A Minibinder for a Megamimivirinae KilA-N Domain

A methionine on one helix of a KilA-N domain-containing protein from Megamimivirinae offered a flexible, greasy side chain to a 64-residue, three-helix minibinder. All structures and binding effects described here were modeled, and none has been tested experimentally.

The target sequence was: MNKIHNKIYPKDDIRNIIAENINDRYGYGTLSSHKVVLMKENGYVNISNILQKNKKNFNDWLKESKELIDGIEKIYGVPKNKQYFNIRDKNKDINGLYIYPNLAILIIMWCDINYSLKVSKIINC

The binder started as: MDKDQEFLLLAFKQLLKNAKSEGVSKEEIKEIIEYIEEYSKKSKSRYYYFFSNFEEFVSELLEQ

The two are predicted to dock like this:
């Protein structure tokens, strides 16, 4: 079978969601009903499209997330400046802002919760 | 406390901060917290499985 089918990652690794390869370094997966691109090397997730679709600004999230960023460094040993970074790539799906897996999950929930909550509040008012 | 439990508590705090800044009611926040606690006990497992189910739960709750 090809080397990209059923890649063996640790049991709880986010990379287990990869279902389609883009190339030897990147693949597509689904996280909370969102199609995302993951780095195979480290499991970081491209969040640029999710932020754009939800009209969210990453820097706004950072301003409210200092304790979280500090906590990730303390808990997992990931330096703050390595928890997110940009990748430039000719492939537009790969190009974008990549973030530590646990943070990516929270950003996705931030986008989904805020949008759904705002719509509910408008209707109920 | 193990690393996953520490992260889960930190994630709850962040979600509460985000909800308060968006003006979510205390009742909605309480329901979200109860769901997260119940789900994390049952699964024992997986942040990404946890958040996937949590997002669906919150979305369904808000659409009512």

That methionine, target M109, met binder L15 and F51. The binder's first helix made most of the contacts, lying along hydrophobic target residues such as L68, I72 and L106, with acidic E64 and E67 alongside. Each variant was built from the best design so far, the reference, and compared with it.

The first variant combined E22V, R46S and L62Y, and was predicted to be neutral. On the first helix, valine still touched target N114 but lost glutamate's salt bridge to K118. The binder shifted, and its K13 let go of target E67, so neither charge pair seemed essential.

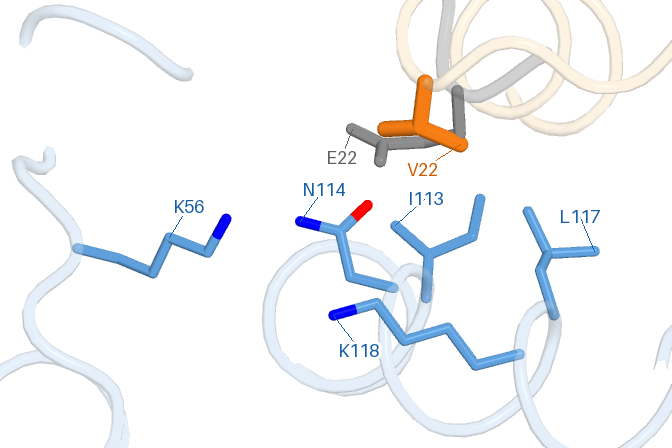
E22V is shown with the old side chain in gray, the new one in orange, and target residues including N114 and K118 in blue. Each close-up shows one of several predicted models, with close polar atoms joined by dashes; some don't hold up in repeat predictions, and the text doesn't count them.

With V24A and Y49T, predicted affinity hardly moved. The shorter alanine, in a loop, only grazed target L117, but binder E28 settled against that leucine, perhaps compensating. Position 49, on the third helix, stayed off the target.

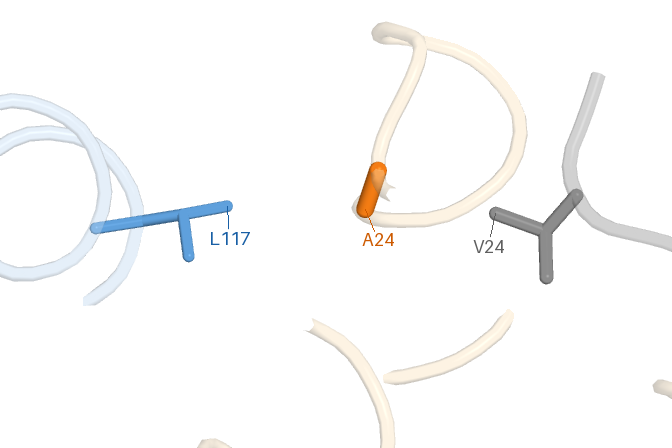
V24A is shown near target L117, with the old binder laid onto the new pose.

The variant carrying K13Y, K17R and E55R was expected to be a weaker binder. On the first helix, K13 had paired with target E67, and K17 had hydrogen-bonded to the backbone of target E64. Tyrosine cannot form a salt bridge, but the variant could not be placed reliably, leaving the cause uncertain.

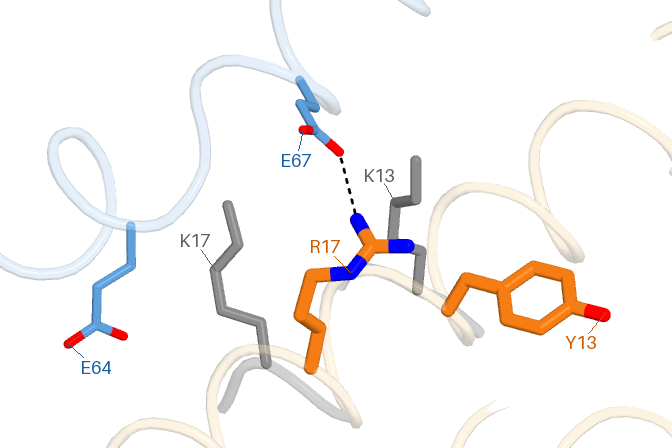
K17R and K13Y are shown with target E64 and E67.

F7M with F54M was computed to make little difference. Methionine at position 7 kept the ring's contacts with target I72, Y76 and N102, though it missed L106 and the binder shifted. This pocket apparently accepted a flexible hydrophobic chain too. Position 54 made no lasting contact.

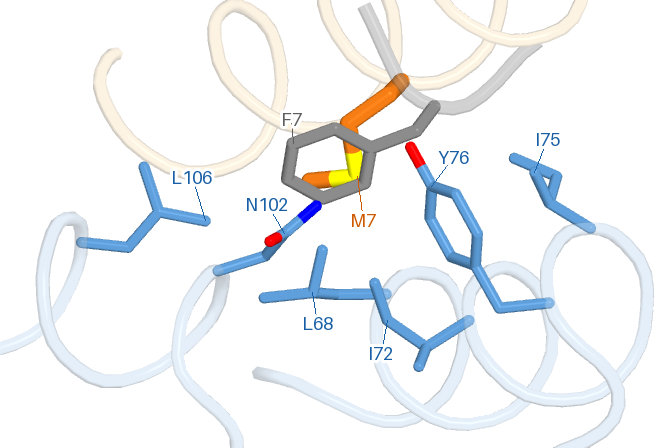
F7M is shown among target I72, Y76, N102 and L106.

Next came K3R and E28D, predicted to be neutral. Arginine lay against target I75 and Y76 as lysine had, plausibly because both have long aliphatic stems. On the second helix, aspartate gave up only a glancing touch on target L117.

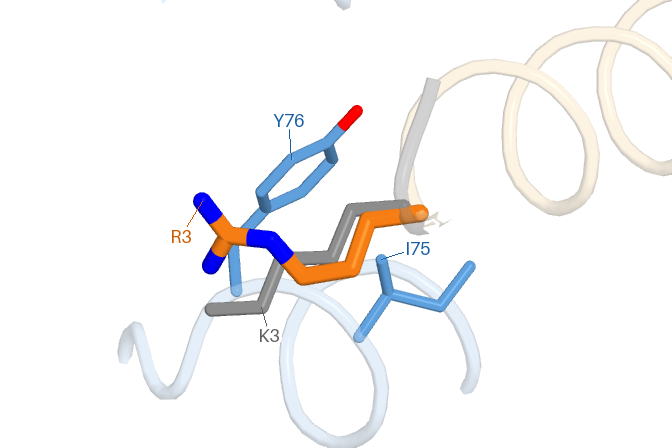
K3R is shown beside target I75 and Y76.

K13R, E28L and E55R left the design about as likely to bind, by the model. Arginine preserved the salt bridge to target E67, while the other two new residues stayed clear of the target. Since E55R was tolerated here, the earlier setback more plausibly involved K13Y or K17R.

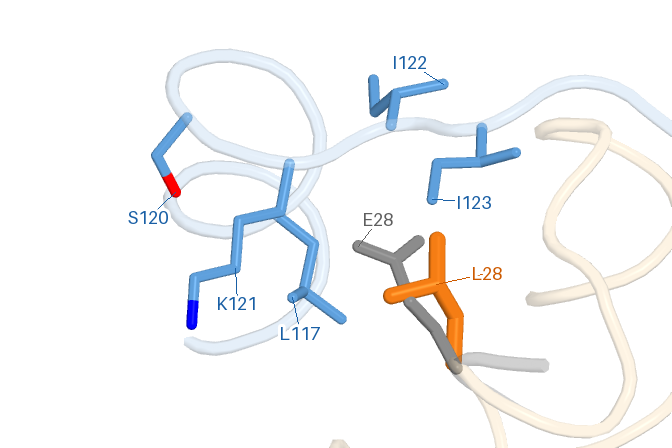
E28L is shown with target L117, S120 and K121.

Predicted affinity decreased with L10I, E22D and E56Y. Binder L10 had rested on target E67, L68 and G71, and E22 had reached N114 and K118. Altered branching or a shorter acid might have spoiled those fits, but no dependable complex emerged to show it. The starting design remained the reference.

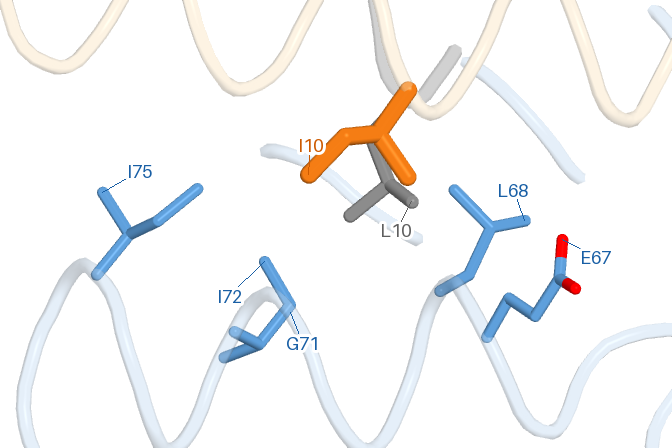
L10I is shown near target E67, L68 and G71.

The combination of I36Y, R46P and Y49T was expected to be a far stronger binder, and became the reference. The binder shifted, and its second and third helices engaged. Where isoleucine had made no lasting contact, Y36 reached target M109 and S116. R46 had only brushed target D12, whereas proline nestled against D12, I14 and I17, and T49 gained a hydrogen bond to D12.

Tyrosine's reach and proline's compact, nonpolar ring probably suited these partly hydrophobic surfaces. No single mutation could take the credit, though, and Y49T had brought no predicted gain when paired with V24A.

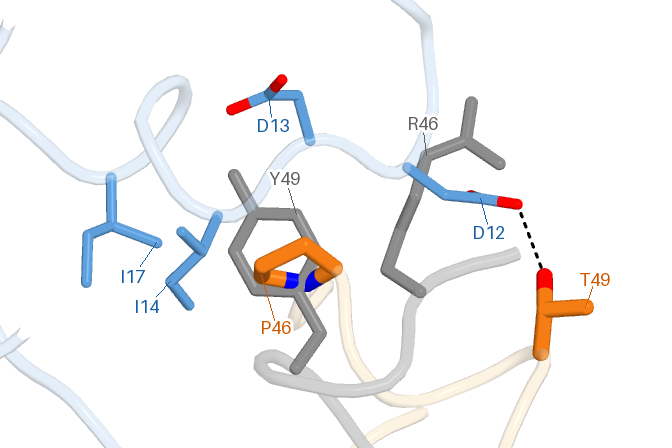
R46P and Y49T are shown with target D12, D13, I14 and I17, the old binder laid onto the new pose.

S21A with F51M was computed to be highly unfavorable. On the third helix, F51 had spanned target I105 and M109, while methionine only skimmed I105. Serine had offered just a faint contact with target E64, so the missing ring was the likelier cause.

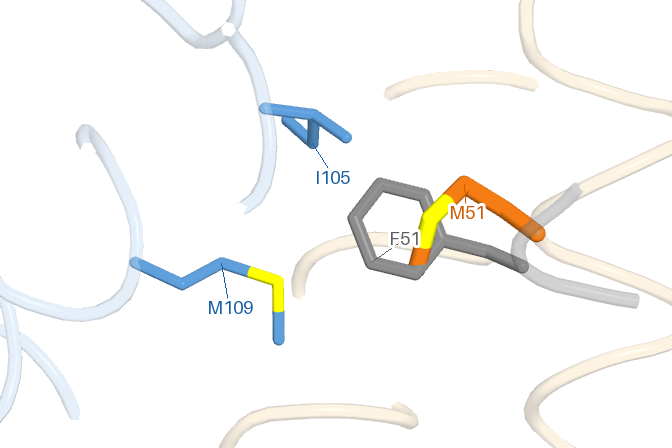
F51M is shown with target I105 and M109.

Predicted affinity fell sharply with E28R and F51L. Arginine still lay on target L117 but could not pair with the positive K121 as glutamate had. Leucine kept target I105 and lost M109. Either mutation could have mattered, although both replacements of F51 had now given up M109.

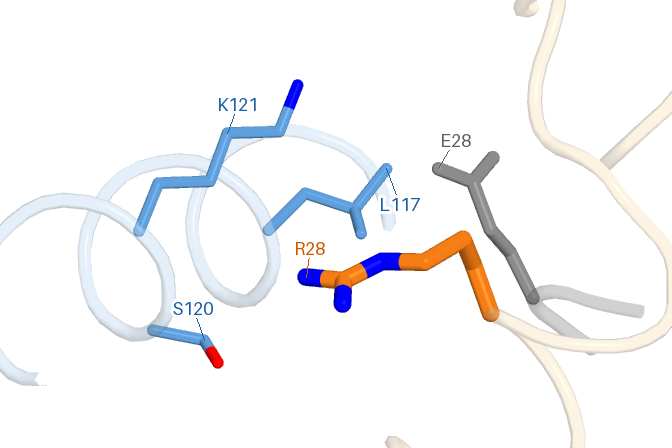
E28R is shown near target L117, S120 and K121.

V24Q and Y39N made the design less likely to bind, by the model. Valine had covered target I113 and L117, whereas the polar glutamine touched only L117. On the second helix, the short asparagine lost tyrosine's contact with target S32 and its hydrogen bond to the S33 backbone. Both losses may have contributed.

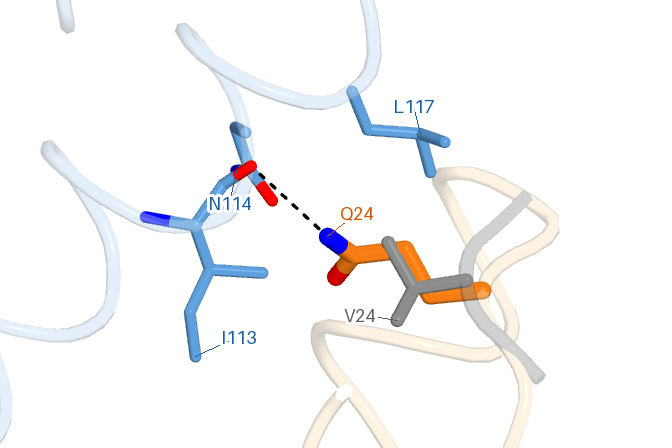
V24Q is shown beside target I113, N114 and L117.

Together, K3P, F7L and I32S were predicted to be strongly deleterious. Binder K3 had touched target I75, F7 had occupied the pocket by I72 and Y76, and I32 had met L117. Serine removes hydrophobic surface and proline can disturb a helix, but without a trustworthy placement these explanations remained guesses.

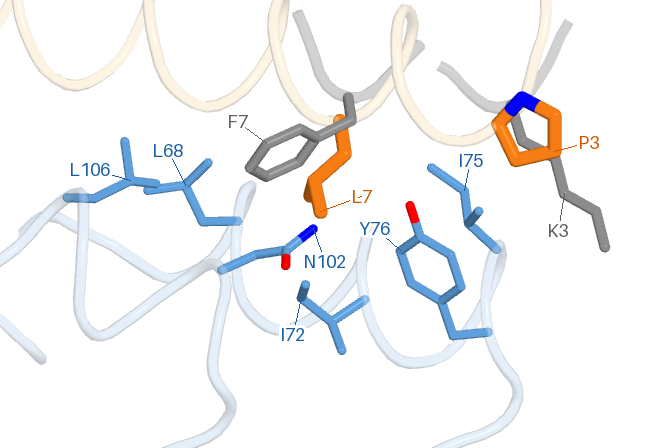
F7L and K3P are shown with target I72, I75, Y76, N102 and L106.

L10Y plus P46L gave what was expected to be a much weaker binder. Its position on the target was unresolved. Tyrosine may have been too bulky where L10 approached target G71, or leucine may have fitted poorly in proline's place by target D12, I14 and I17.

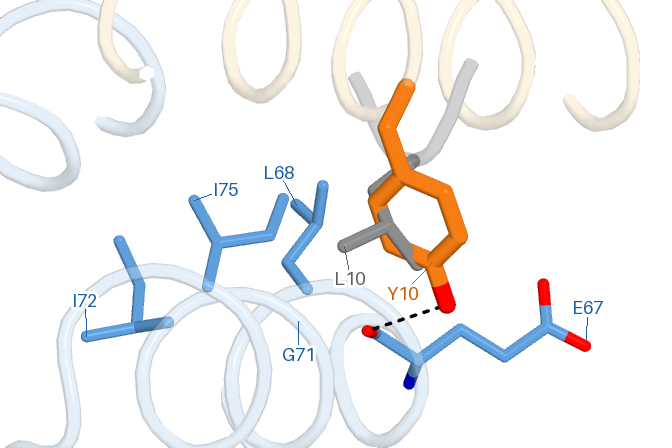
L10Y is shown near target E67, L68 and G71.

With F7M and Y47E, predicted affinity increased, and both mutations joined the reference. M7 again kept target I72, Y76 and N102 and gave up L106. On the third helix, Y47 had touched target I14, L31 and I105 and bonded to the P101 backbone. Glutamate retained L31 and hydrogen-bonded to both the backbone and side chain of target S32, partners well suited to a carboxylate. Binder K17 also gained a salt bridge to target E67. The earlier neutral variant containing F7M pointed toward Y47E, but that background differed.

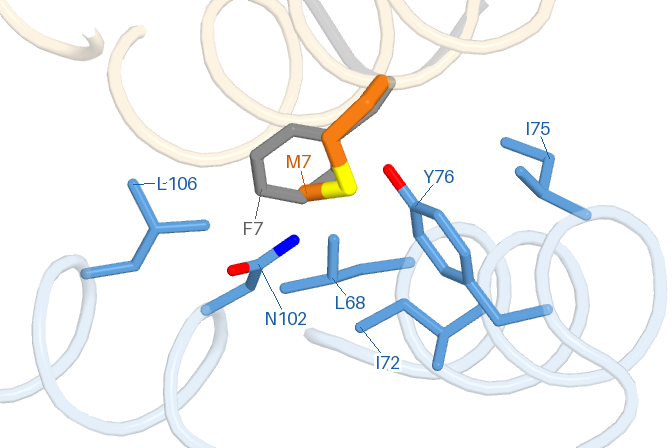
F7M is shown with target I72, Y76, N102 and L106.

E28G with Y36I was computed to be very unfavorable. Glycine lost the contact with target L117 and the salt bridge to K121, while the restored isoleucine reached none of tyrosine's partners, target S32, M109 and S116. The binder shifted, suggesting that one or both positions had anchored the second helix.

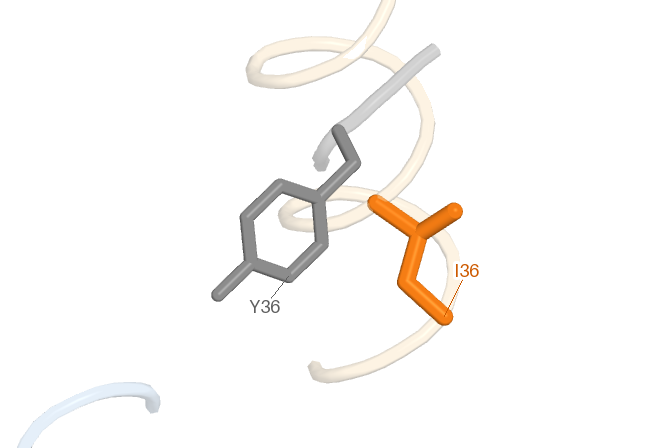
Y36I is shown with the old binder laid onto the new pose and no target residue close enough to draw.

L15W and E37V were predicted to be severely deleterious. Tryptophan touched target M109 just as leucine had, and position 37 stayed off the target, so their own contacts did not explain the result. The bulky ring may have crowded the interface, since binder E22 lost its hydrogen bond to target N114 and binder V24 parted from target L117.

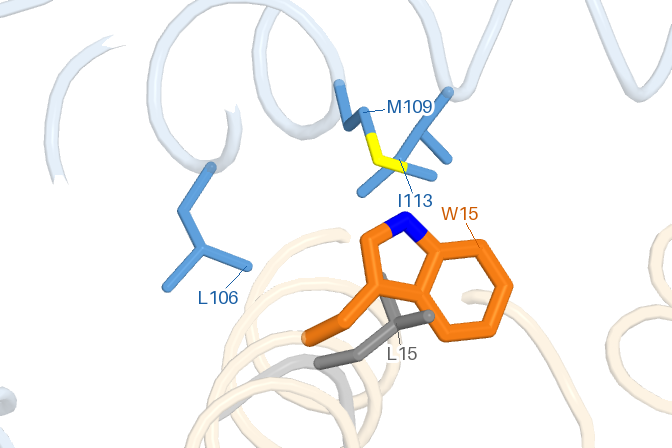
L15W is shown among target L106, M109 and I113.

The best design carried F7M, I36Y, R46P, Y47E and Y49T, and was expected to be a far stronger binder than the start, with a confidently modeled interface.

Its sequence was: MDKDQEMLLLAFKQLLKNAKSEGVSKEEIKEIIEYYEEYSKKSKSPEYTFFSNFEEFVSELLEQ

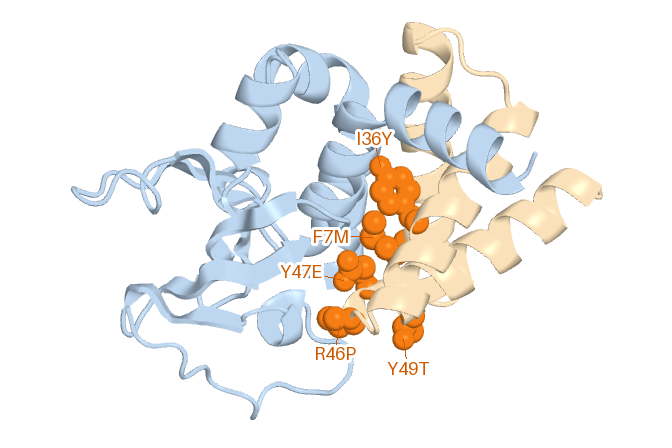
The final complex is shown with the target in pale blue, the binder in pale orange, and side chains that differ from the start as orange spheres.

What, then, did the predictions favor? They favored a binder using all three helices, with its L15, Y36 and F51 forming a hydrophobic, largely aromatic cluster around target M109. Nonpolar V24 and I32 on the binder covered target I113 and L117, leucine at position 10 lay by target L68 and G71, and methionine or phenylalanine at position 7 met target I72 and Y76. At the edges, the favored binder placed compact P46 and hydrogen-bonding T49 by target D12, Y39 and E47 by target S32, an acid at position 28 opposite target K121, and basic residues near target E67.

They disfavored variants that removed the rings at binder positions 36, 39 or 51, put polar residues at 24 or 32, replaced L10 or P46, enlarged L15, or stripped the acid from position 28 once it had paired with target K121. Because the mutations always came in groups, each of those cautions remained an inference.